A nanobody against a bacterial DUF2442 domain-containing protein

We start with a nanobody of 126 residues that sits against a surface made largely of strands and loops. That surface belongs to our target, a bacterial DUF2442 domain-containing protein. Nothing here is measured in an experiment: the structures and the effects on binding are all computational predictions.

The target sequence is: MRIAELHPQSDWVLSIVAEDGRVGIFDVSPYLEYEAFEALRDHEEFMKVSNGGYFIEWECGADLSADTIEARWQVVGEDAERITA

The starting nanobody is: QVQLVESGGGLVQAGGSLRLSCAASGLTENTKVIAWFRRAPGKEREFVAAIFLEDDYTYYADSVKGRFTISRDHAKNTVSLQMNSLRPEDTAVYYCAALVLRRDGPGSVSGTTYYWGQGTRVTVSA

Predicted complex (target, then binder):
């Protein structure tokens, strides 16, 4: 997956647009338990993310591959048939 | 509970315009996206447009880009779809949907739930 747009949100969620037109959200919060990502518990540091296309990186040095994101992201419309009350 | 009620559907000639509205209630911080989908007779439901509620970022399917505009009225909790330059191929039942994250604890997304409106019918005649 190549990332076209990256929009960090207030609750450690990333809104992501892929170049193939998919749109989704990715929850970074499970990663905050790992030493490499601990700095992102400060939300100001979390907002300092940049798009590398096939990866993303934060100013603090943490990074995630686009393949890691694609494996777990929640894509708009793909779960339309899984409506629950 | 999120509740969504669509309105504004109808019959219009090709080249015309319609404005759909989605009245939303029960929104929480876990409600991340409101989107429009459509289902034409004999076809599967397809994505039309989305708005991300935190930053009002918008995204469109290629088939409607440049013709449709999704927007939000924060005071009324209403999401609208302005449809211009309508074509017979746009004939469908249009559904408003909300994507809600589920969490099993702090920072642990366990899944998603969609809430759907009842739909509003749009017919575009040649």
């Amino acid at each position: 997956m190549r990332i076209a747009e990256l929009h960090p949100q207030s609750d450690w969620v990333l809104s992501i647009v892929a170049e193939d037109g998919r749109v989704g959200i990715f929850d970074v919060s499970p990663y905050l338990e790992y030493e490499a990502f601990e700095a992102l518990r400060d939300h100001e540091e979390f907002m300092k993310v940049s798009n590398g296309g096939y990866f993303i990186e934060w100013e603090c040095g943490a990074d995630l591959s686009a393949d890691t994101i694609e494996a777990r992201w929640q894509v708009v419309g793909e779960d339309a048939e899984r409506i629950t009350a | 509970q999120v509740q969504l009620v669509e309105s504004g559907g109808g019959l219009v000639q090709a080249g015309g315009s319609l404005r759909l509205s989605c009245a939303a209630s029960g929104l929480t911080e876990n409600t991340k996206v409101i989107a429009w989908f459509r289902r034409a007779p004999g076809k599967e439901r397809e994505f039309v447009a989305a708005i991300f509620l935190e930053d009002d970022y918008t995204y469109y399917a290629d088939s409607v880009k440049g013709r449709f505009t999704i927007s939000r009225d924060h005071a009324k909790n209403t999401v609208s779809l302005q449809m211009n330059s309508l074509r017979p191929e746009d004939t469908a039942v249009y559904y408003c949907a909300a994507l809600v994250l589920r969490r099993d604890g702090p920072g642990s997304v366990s899944g998603t739930t969609y809430y759907w409106g009842q739909g509003t019918r749009v017919t575009v005649s040649a």

Numbering runs sequentially along each chain, with no antibody scheme. In the binder's CDR2, F52 and Y59 lie around target V23, Y57 meets target E5 and H7, and E54 and D55 hydrogen bond to target S10 and Q9, respectively. Binder K32 in CDR1 and R103 in CDR3 form salt bridges with target D11. The rest of CDR3 runs across target I25, D27 and S29 and along the target segment from Q74 to A80, where the binder's framework adds F37 and W116.

Each candidate is made from the best design so far, which we call the parent sequence, and is compared with it. Mutations are always in the binder.

1. E54D, in CDR2, leaves predicted affinity about the same. Aspartate is one carbon shorter than glutamate, but it still rests against target Q9 and hydrogen bonds to target S10. It also keeps a negative charge near target D11, so the local chemistry hardly changes. The starting design remains the parent sequence.

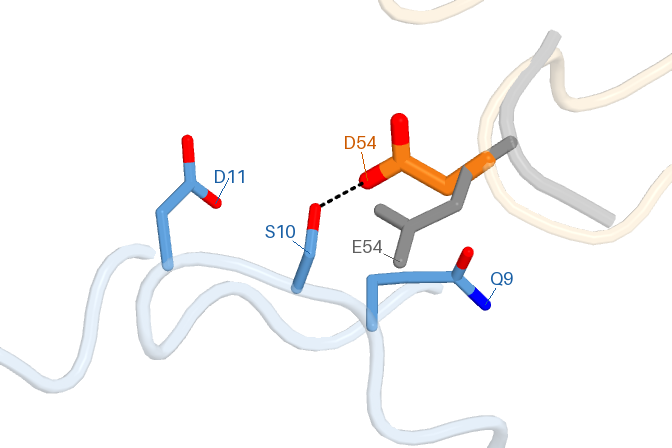
E54D beside target Q9, S10 and D11, with the old side chain in gray, the new one in orange and the target's residues in blue. Here and below, any dashes link polar atoms that lie close in one sampled model; the text goes by what most predictions agree on, which may be fewer bonds.

2. F52Y/E54L is far less likely to bind, by the model. In the parent sequence, F52 lies against target S15 and V23, while E54 hydrogen bonds to target S10. The candidate cannot be placed reliably on the target, so we have no new contacts to read. Perhaps tyrosine's hydroxyl finds no room, or leucine suits the polar patch poorly, but this pair cannot tell us which. We keep neither mutation.

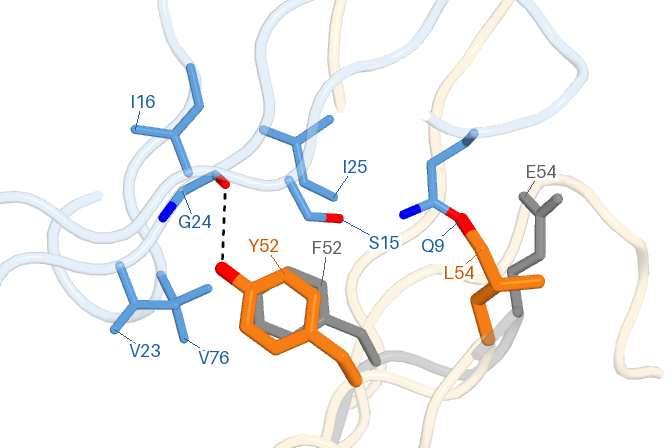
F52Y/E54L, with target residues including Q9, S15, V23 and I25.

3. With E29S/E54D, predicted binding is essentially unchanged. Binder E29, in CDR1, has no consistent partner, and the serine replacing it only grazes target D11. Binder D54 preserves the hydrogen bonding to the side chain and backbone of target S10. Little is gained or lost, and the parent sequence stays.

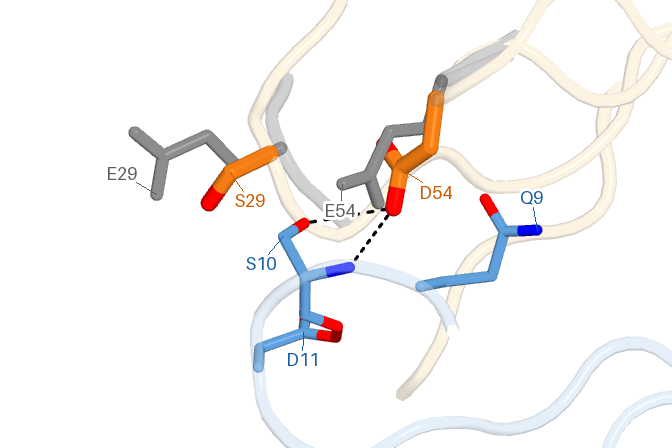
E29S/E54D, shown with target Q9, S10 and D11.

4. G107N, in CDR3, is predicted to bind about as tightly as the parent sequence. The glycine makes a backbone hydrogen bond to target S29, and asparagine keeps that bond while adding some contact with the same residue. There appears to be room for a side chain here, but no clear reward, so glycine stays.

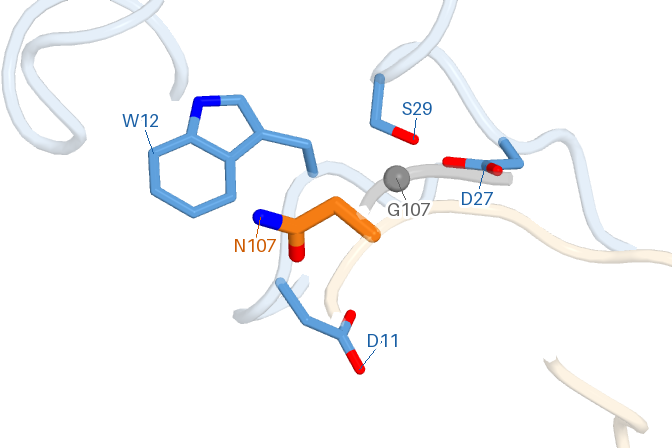
G107N near target D11, W12, D27 and S29.

5. D55N/T112I is predicted to bind more tightly. In CDR2, D55 gives up its hydrogen bond to target Q9, and the asparagine only brushes target P8 and Q9. In CDR3, isoleucine lies against target Q74 as threonine does, but offers a larger, nonpolar surface. Elsewhere, binder V33 loses contact with target V76. The gain could come from that nonpolar surface or from removing a negative charge near an acidic target, and this candidate alone does not separate them. It becomes the parent sequence.

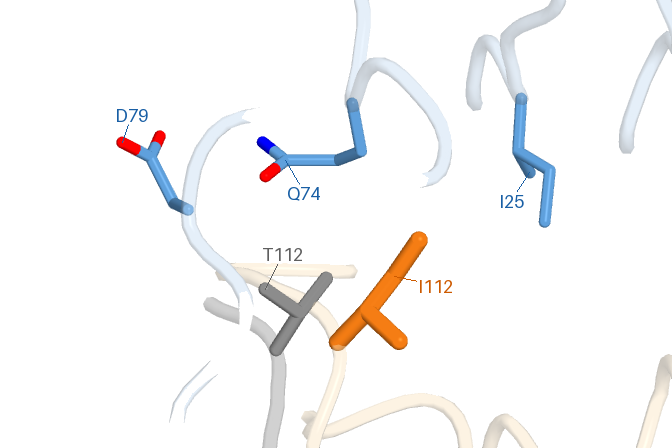
T112I, with target I25, Q74 and D79.

6. Predicted affinity is lower for S108K/T113K, both in CDR3. Binder position 108 stays at the fringe, near target S29. Position 113, previously without a steady partner, now reaches target I83 and hydrogen bonds to the backbone of target A85. Meanwhile, binder L101 comes away from target I25, and binder V109 loses its backbone hydrogen bond to target D27. New contacts at the target's tail may be a poor exchange for these more central ones. The pair is dropped.

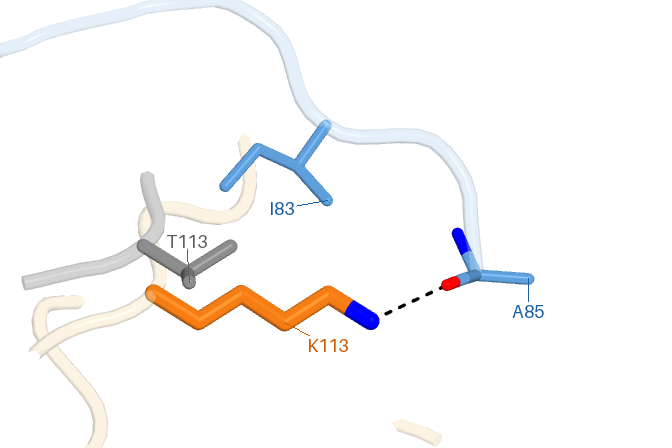
T113K beside target I83 and A85.

7. I112T, which restores the original threonine, is predicted to bind more weakly. Threonine keeps the contact with target Q74 and even adds a hydrogen bond to it, while binder F37 and Y114 gain contact with target V76. Because binder N55 is still present, this comparison isolates position 112 and shows that isoleucine is preferred. A plausible reason is that burying nonpolar surface is worth more here than a hydrogen bond that must compete with water. The parent sequence keeps I112.

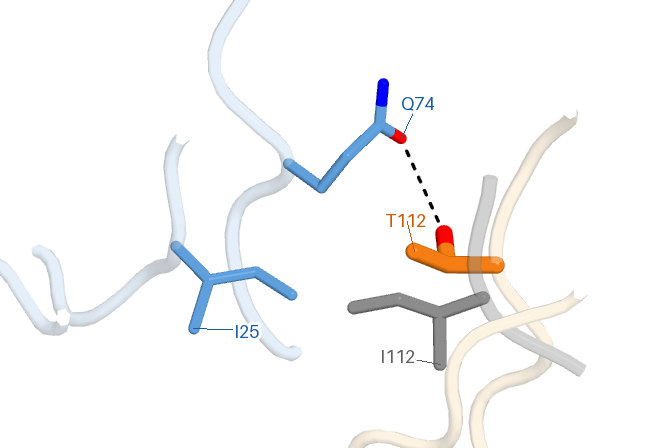
I112T next to target I25 and Q74.

8. By the model, K32F/S108T is less likely to bind. Phenylalanine at binder position 32 leans on target I25 but cannot replace lysine's salt bridge to target D11. At position 108, threonine skims target D27 and S29 much as serine does. Binder E54 is no longer close to the like charge of target D11, yet any relief seems insufficient. The lost salt bridge is the likelier cause, although the mutations come together. Neither is carried forward.

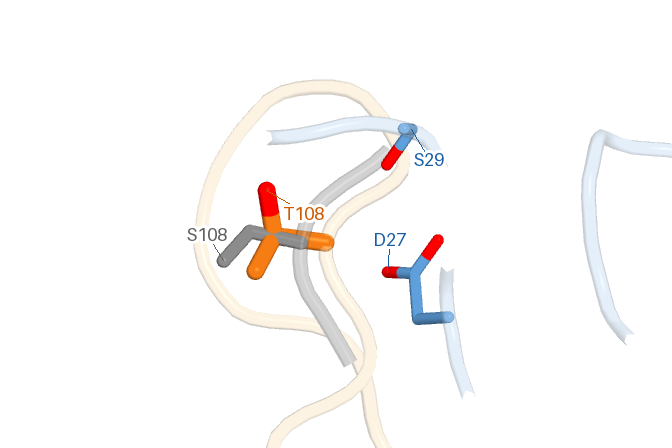
S108T, with target D27 and S29.

9. S110L, in CDR3, makes no real difference to predicted affinity. Serine and leucine alike have only glancing contact with target Q74, so the larger side chain seems to find nothing to bury itself against. Binder framework residue E44 also comes near the like charge of target E81, with no evident net cost. We stay with serine.

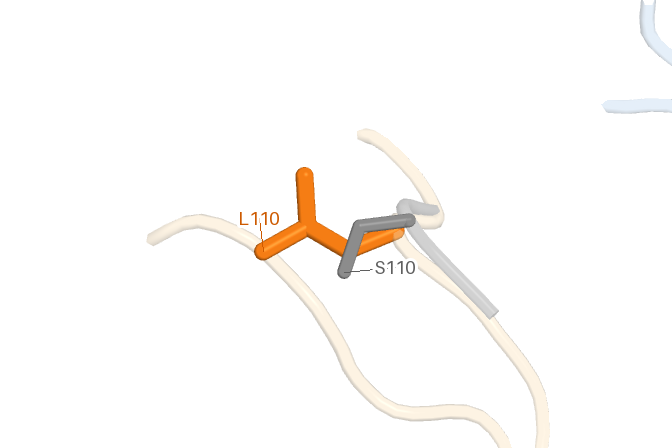
S110L, with no target residue near enough to be drawn.

10. K32P lowers predicted affinity. The salt bridge to target D11 disappears, and proline scarcely reaches target I25. Binder E54 also draws away from target Q9 and D11. This time position 32 changes alone, and the result agrees with candidate 8 in suggesting that a positive charge facing target D11 matters, though proline may also strain the CDR1 backbone. Lysine is retained.

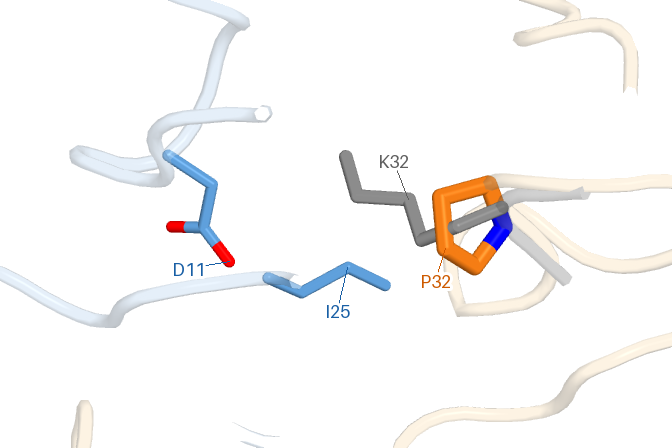
K32P, with target D11 and I25.

11. G107Q/Y114I, both in CDR3, is predicted to bind more weakly. Glutamine at 107 loses the backbone hydrogen bond to target S29, which asparagine keeps in candidate 4. Binder Y114 hydrogen bonds to the backbone of target G77 and rests on target A80, whereas isoleucine has no polar side-chain group and only skirts target G77 and I83. Other contacts reshuffle, with binder I112 gaining target I25 as binder F52 loses it. Either missing hydrogen bond could contribute, and the parent sequence stands.

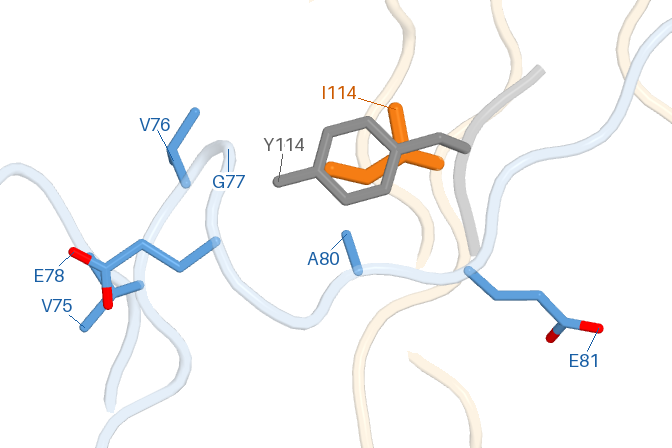
Y114I along the target segment that includes V76, G77 and A80.

12. For V109P, in CDR3, predicted affinity is higher. Locally we mostly see losses: valine's contact and backbone hydrogen bond with target D27 go, and proline just brushes target R72. Binder L101 also leaves target I25, and binder G107 lets go of target S29. But binder R103 gains a salt bridge to target D27, along with hydrogen bonds to target S29 and the backbone of target D11. Proline restricts the backbone, so it may favor a loop shape that presents this arginine well. This is the new parent sequence.

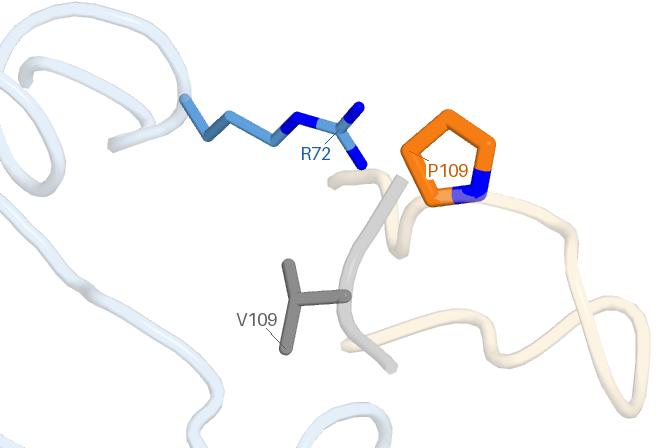
V109P near target R72, with the old binder laid onto the new pose.

13. G107Y/T113E makes binding less likely, by the model. Neither position has a steady contact in the parent sequence. Tyrosine now spreads over target S29, L32 and R41, while glutamate hardly reaches target I83. The pose shifts, bringing binder F37 against target V76 and binder P109 against target P30. These added contacts do not explain the decline, and we set the pair aside.

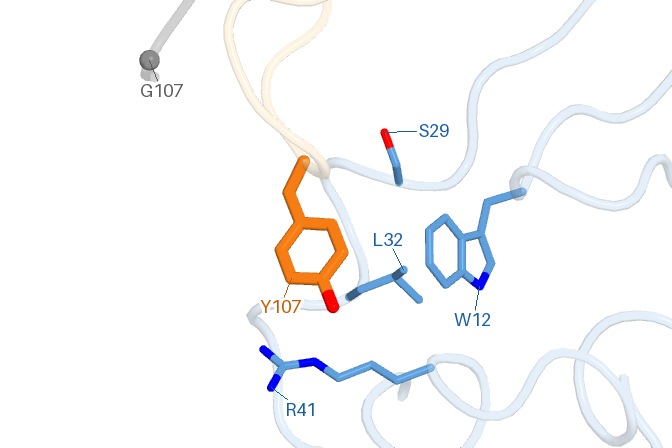
G107Y with target W12, S29, L32 and R41, the old binder superimposed on the new pose.

14. F52Y/R103I is much less likely to bind, by the model, and yields no trustworthy pose. In the parent sequence, F52 covers target S15, V23 and I25, and R103 ties together target D11, D27 and S29. Isoleucine can supply none of arginine's polar side-chain interactions. F52Y also appears in candidate 2, with a similarly large loss, which makes it suspect, but it is not tested alone. Both mutations are discarded.

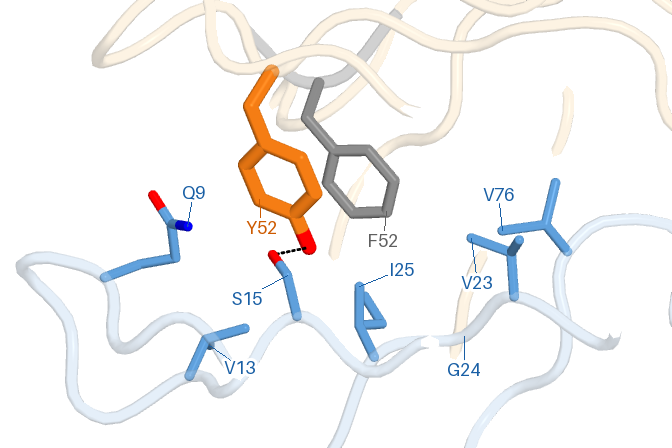
F52Y among target residues including V13, S15, V23 and I25.

15. With N55D/S110G, predicted affinity is far lower. The restored aspartate hydrogen bonds to target H7, which asparagine only grazes. Binder S110, peripheral in candidate 9, hydrogen bonds to target D27 in the current parent sequence, and glycine gives that up. The pose shifts and binder R103 loses its bond to target S29, although binder I112 and Y114 gain contacts. A more flexible loop may unsettle the polar network, but the returning negative charge could also contribute. We keep N55 and S110.

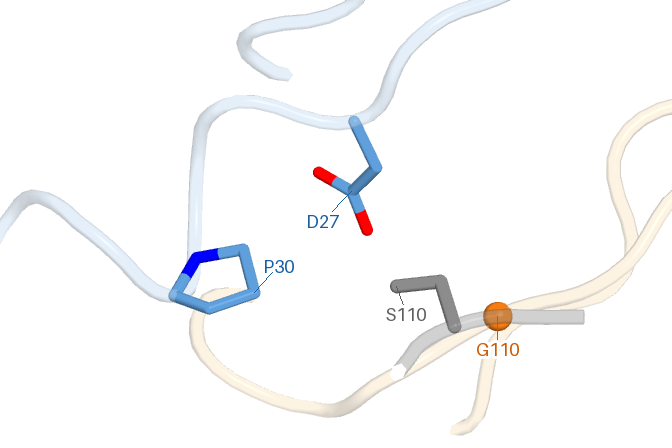
S110G, with target D27 and P30.

16. Y57I/Y114T is predicted to bind more weakly. Isoleucine at 57 still meets target H7, but threonine at 114 retains little of tyrosine's contact with target D79. The binder shifts: its F47 moves from target V76 to V23, its F37 picks up target V76, and its R103 gains contact with target D11 while losing the bond to target S29. The smaller side chains may seat the binder less well, though we cannot assign the loss to either. The parent sequence is unchanged.

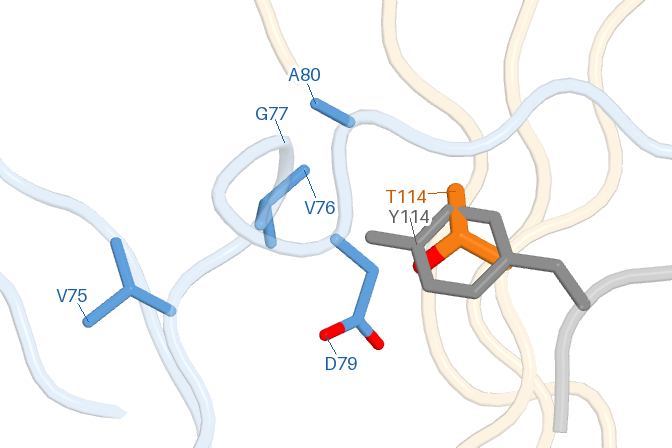
Y114T beside target V75, V76, G77, D79 and A80.

17. E54S leaves predicted binding where it is. Glutamate's hydrogen bonding to target S10 gives way to a serine hydrogen bond with target Q9. Taken with E54D, this suggests that the position accepts different polar side chains and does not need a charge. Glutamate remains in the parent sequence.

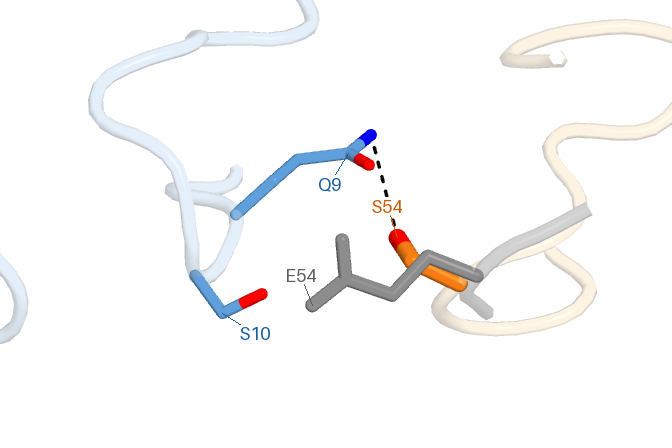
E54S next to target Q9 and S10.

18. G111R/Y114E, both in CDR3, is predicted to bind more tightly. Where glycine only skims target Q74, arginine reaches target E81 and forms a salt bridge. Glutamate at 114 exchanges tyrosine's contact with target D79 for contact with target V76 and a hydrogen bond to the backbone of target G77. As the pose shifts, binder V33 and F37 settle on target V76, and binder R45 also bonds to the backbone of target G77. Binder F47, S110 and W116 give up some contact. Both the charge pairing and the new seating plausibly help, but neither mutation is isolated. We carry both forward.

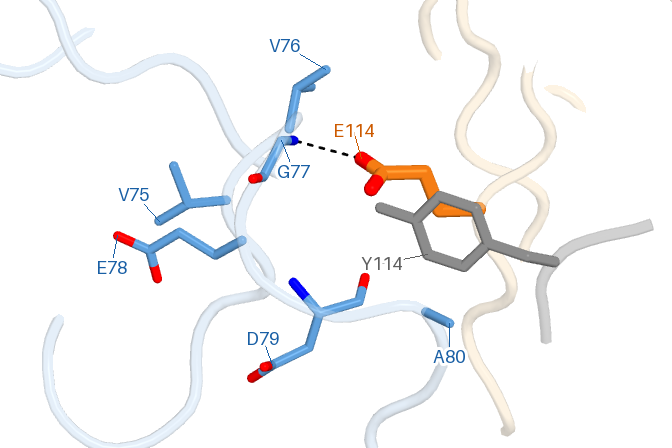
Y114E along the target segment from V75 to A80.

Candidate 18 is the best design overall. It carries D55N/V109P/G111R/T112I/Y114E and is predicted to bind far more tightly than the starting nanobody, with moderate confidence in the modelled interface.

Its sequence is: QVQLVESGGGLVQAGGSLRLSCAASGLTENTKVIAWFRRAPGKEREFVAAIFLENDYTYYADSVKGRFTISRDHAKNTVSLQMNSLRPEDTAVYYCAALVLRRDGPGSPSRITEYWGQGTRVTVSA

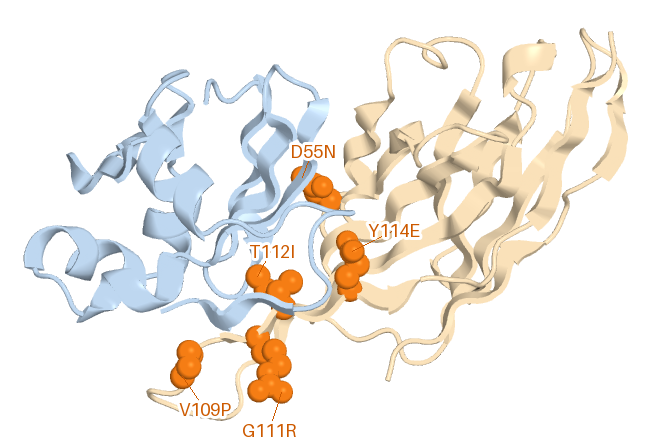
The whole final complex, with the target in pale blue, the binder in pale orange and the side chains that differ from the start as orange spheres.

So what does this target want from a binder? The predictions favor positive side chains facing its acidic residues: binder K32 at target D11, binder R103 between target D11 and D27, and binder R111 at target E81. Of these, only the lysine is tested by a single mutation. They also favor nonpolar cover over target V17, V23, I25, Q74 and V76, supplied by binder F37, F52, Y59, L99, L101 and I112, with direct evidence for isoleucine over threonine at 112.

In the binder's CDR3, the predictions favor proline at 109, probably for the loop shape it sets. Paired mutations more tentatively support a serine at 110 that bonds to target D27, and a side chain at 114 long and polar enough to reach the backbone of target G77. Binder position 54 is forgiving among the polar residues tried.

The predictions argue against removing binder K32 and, with the caution due to paired changes, against tyrosine at 52, isoleucine at 103, glycine at 110, a charge at 113, and isoleucine or threonine at 114. Extra contacts at the rim do not reliably raise predicted affinity, so judge each by what happens to the rest of the interface.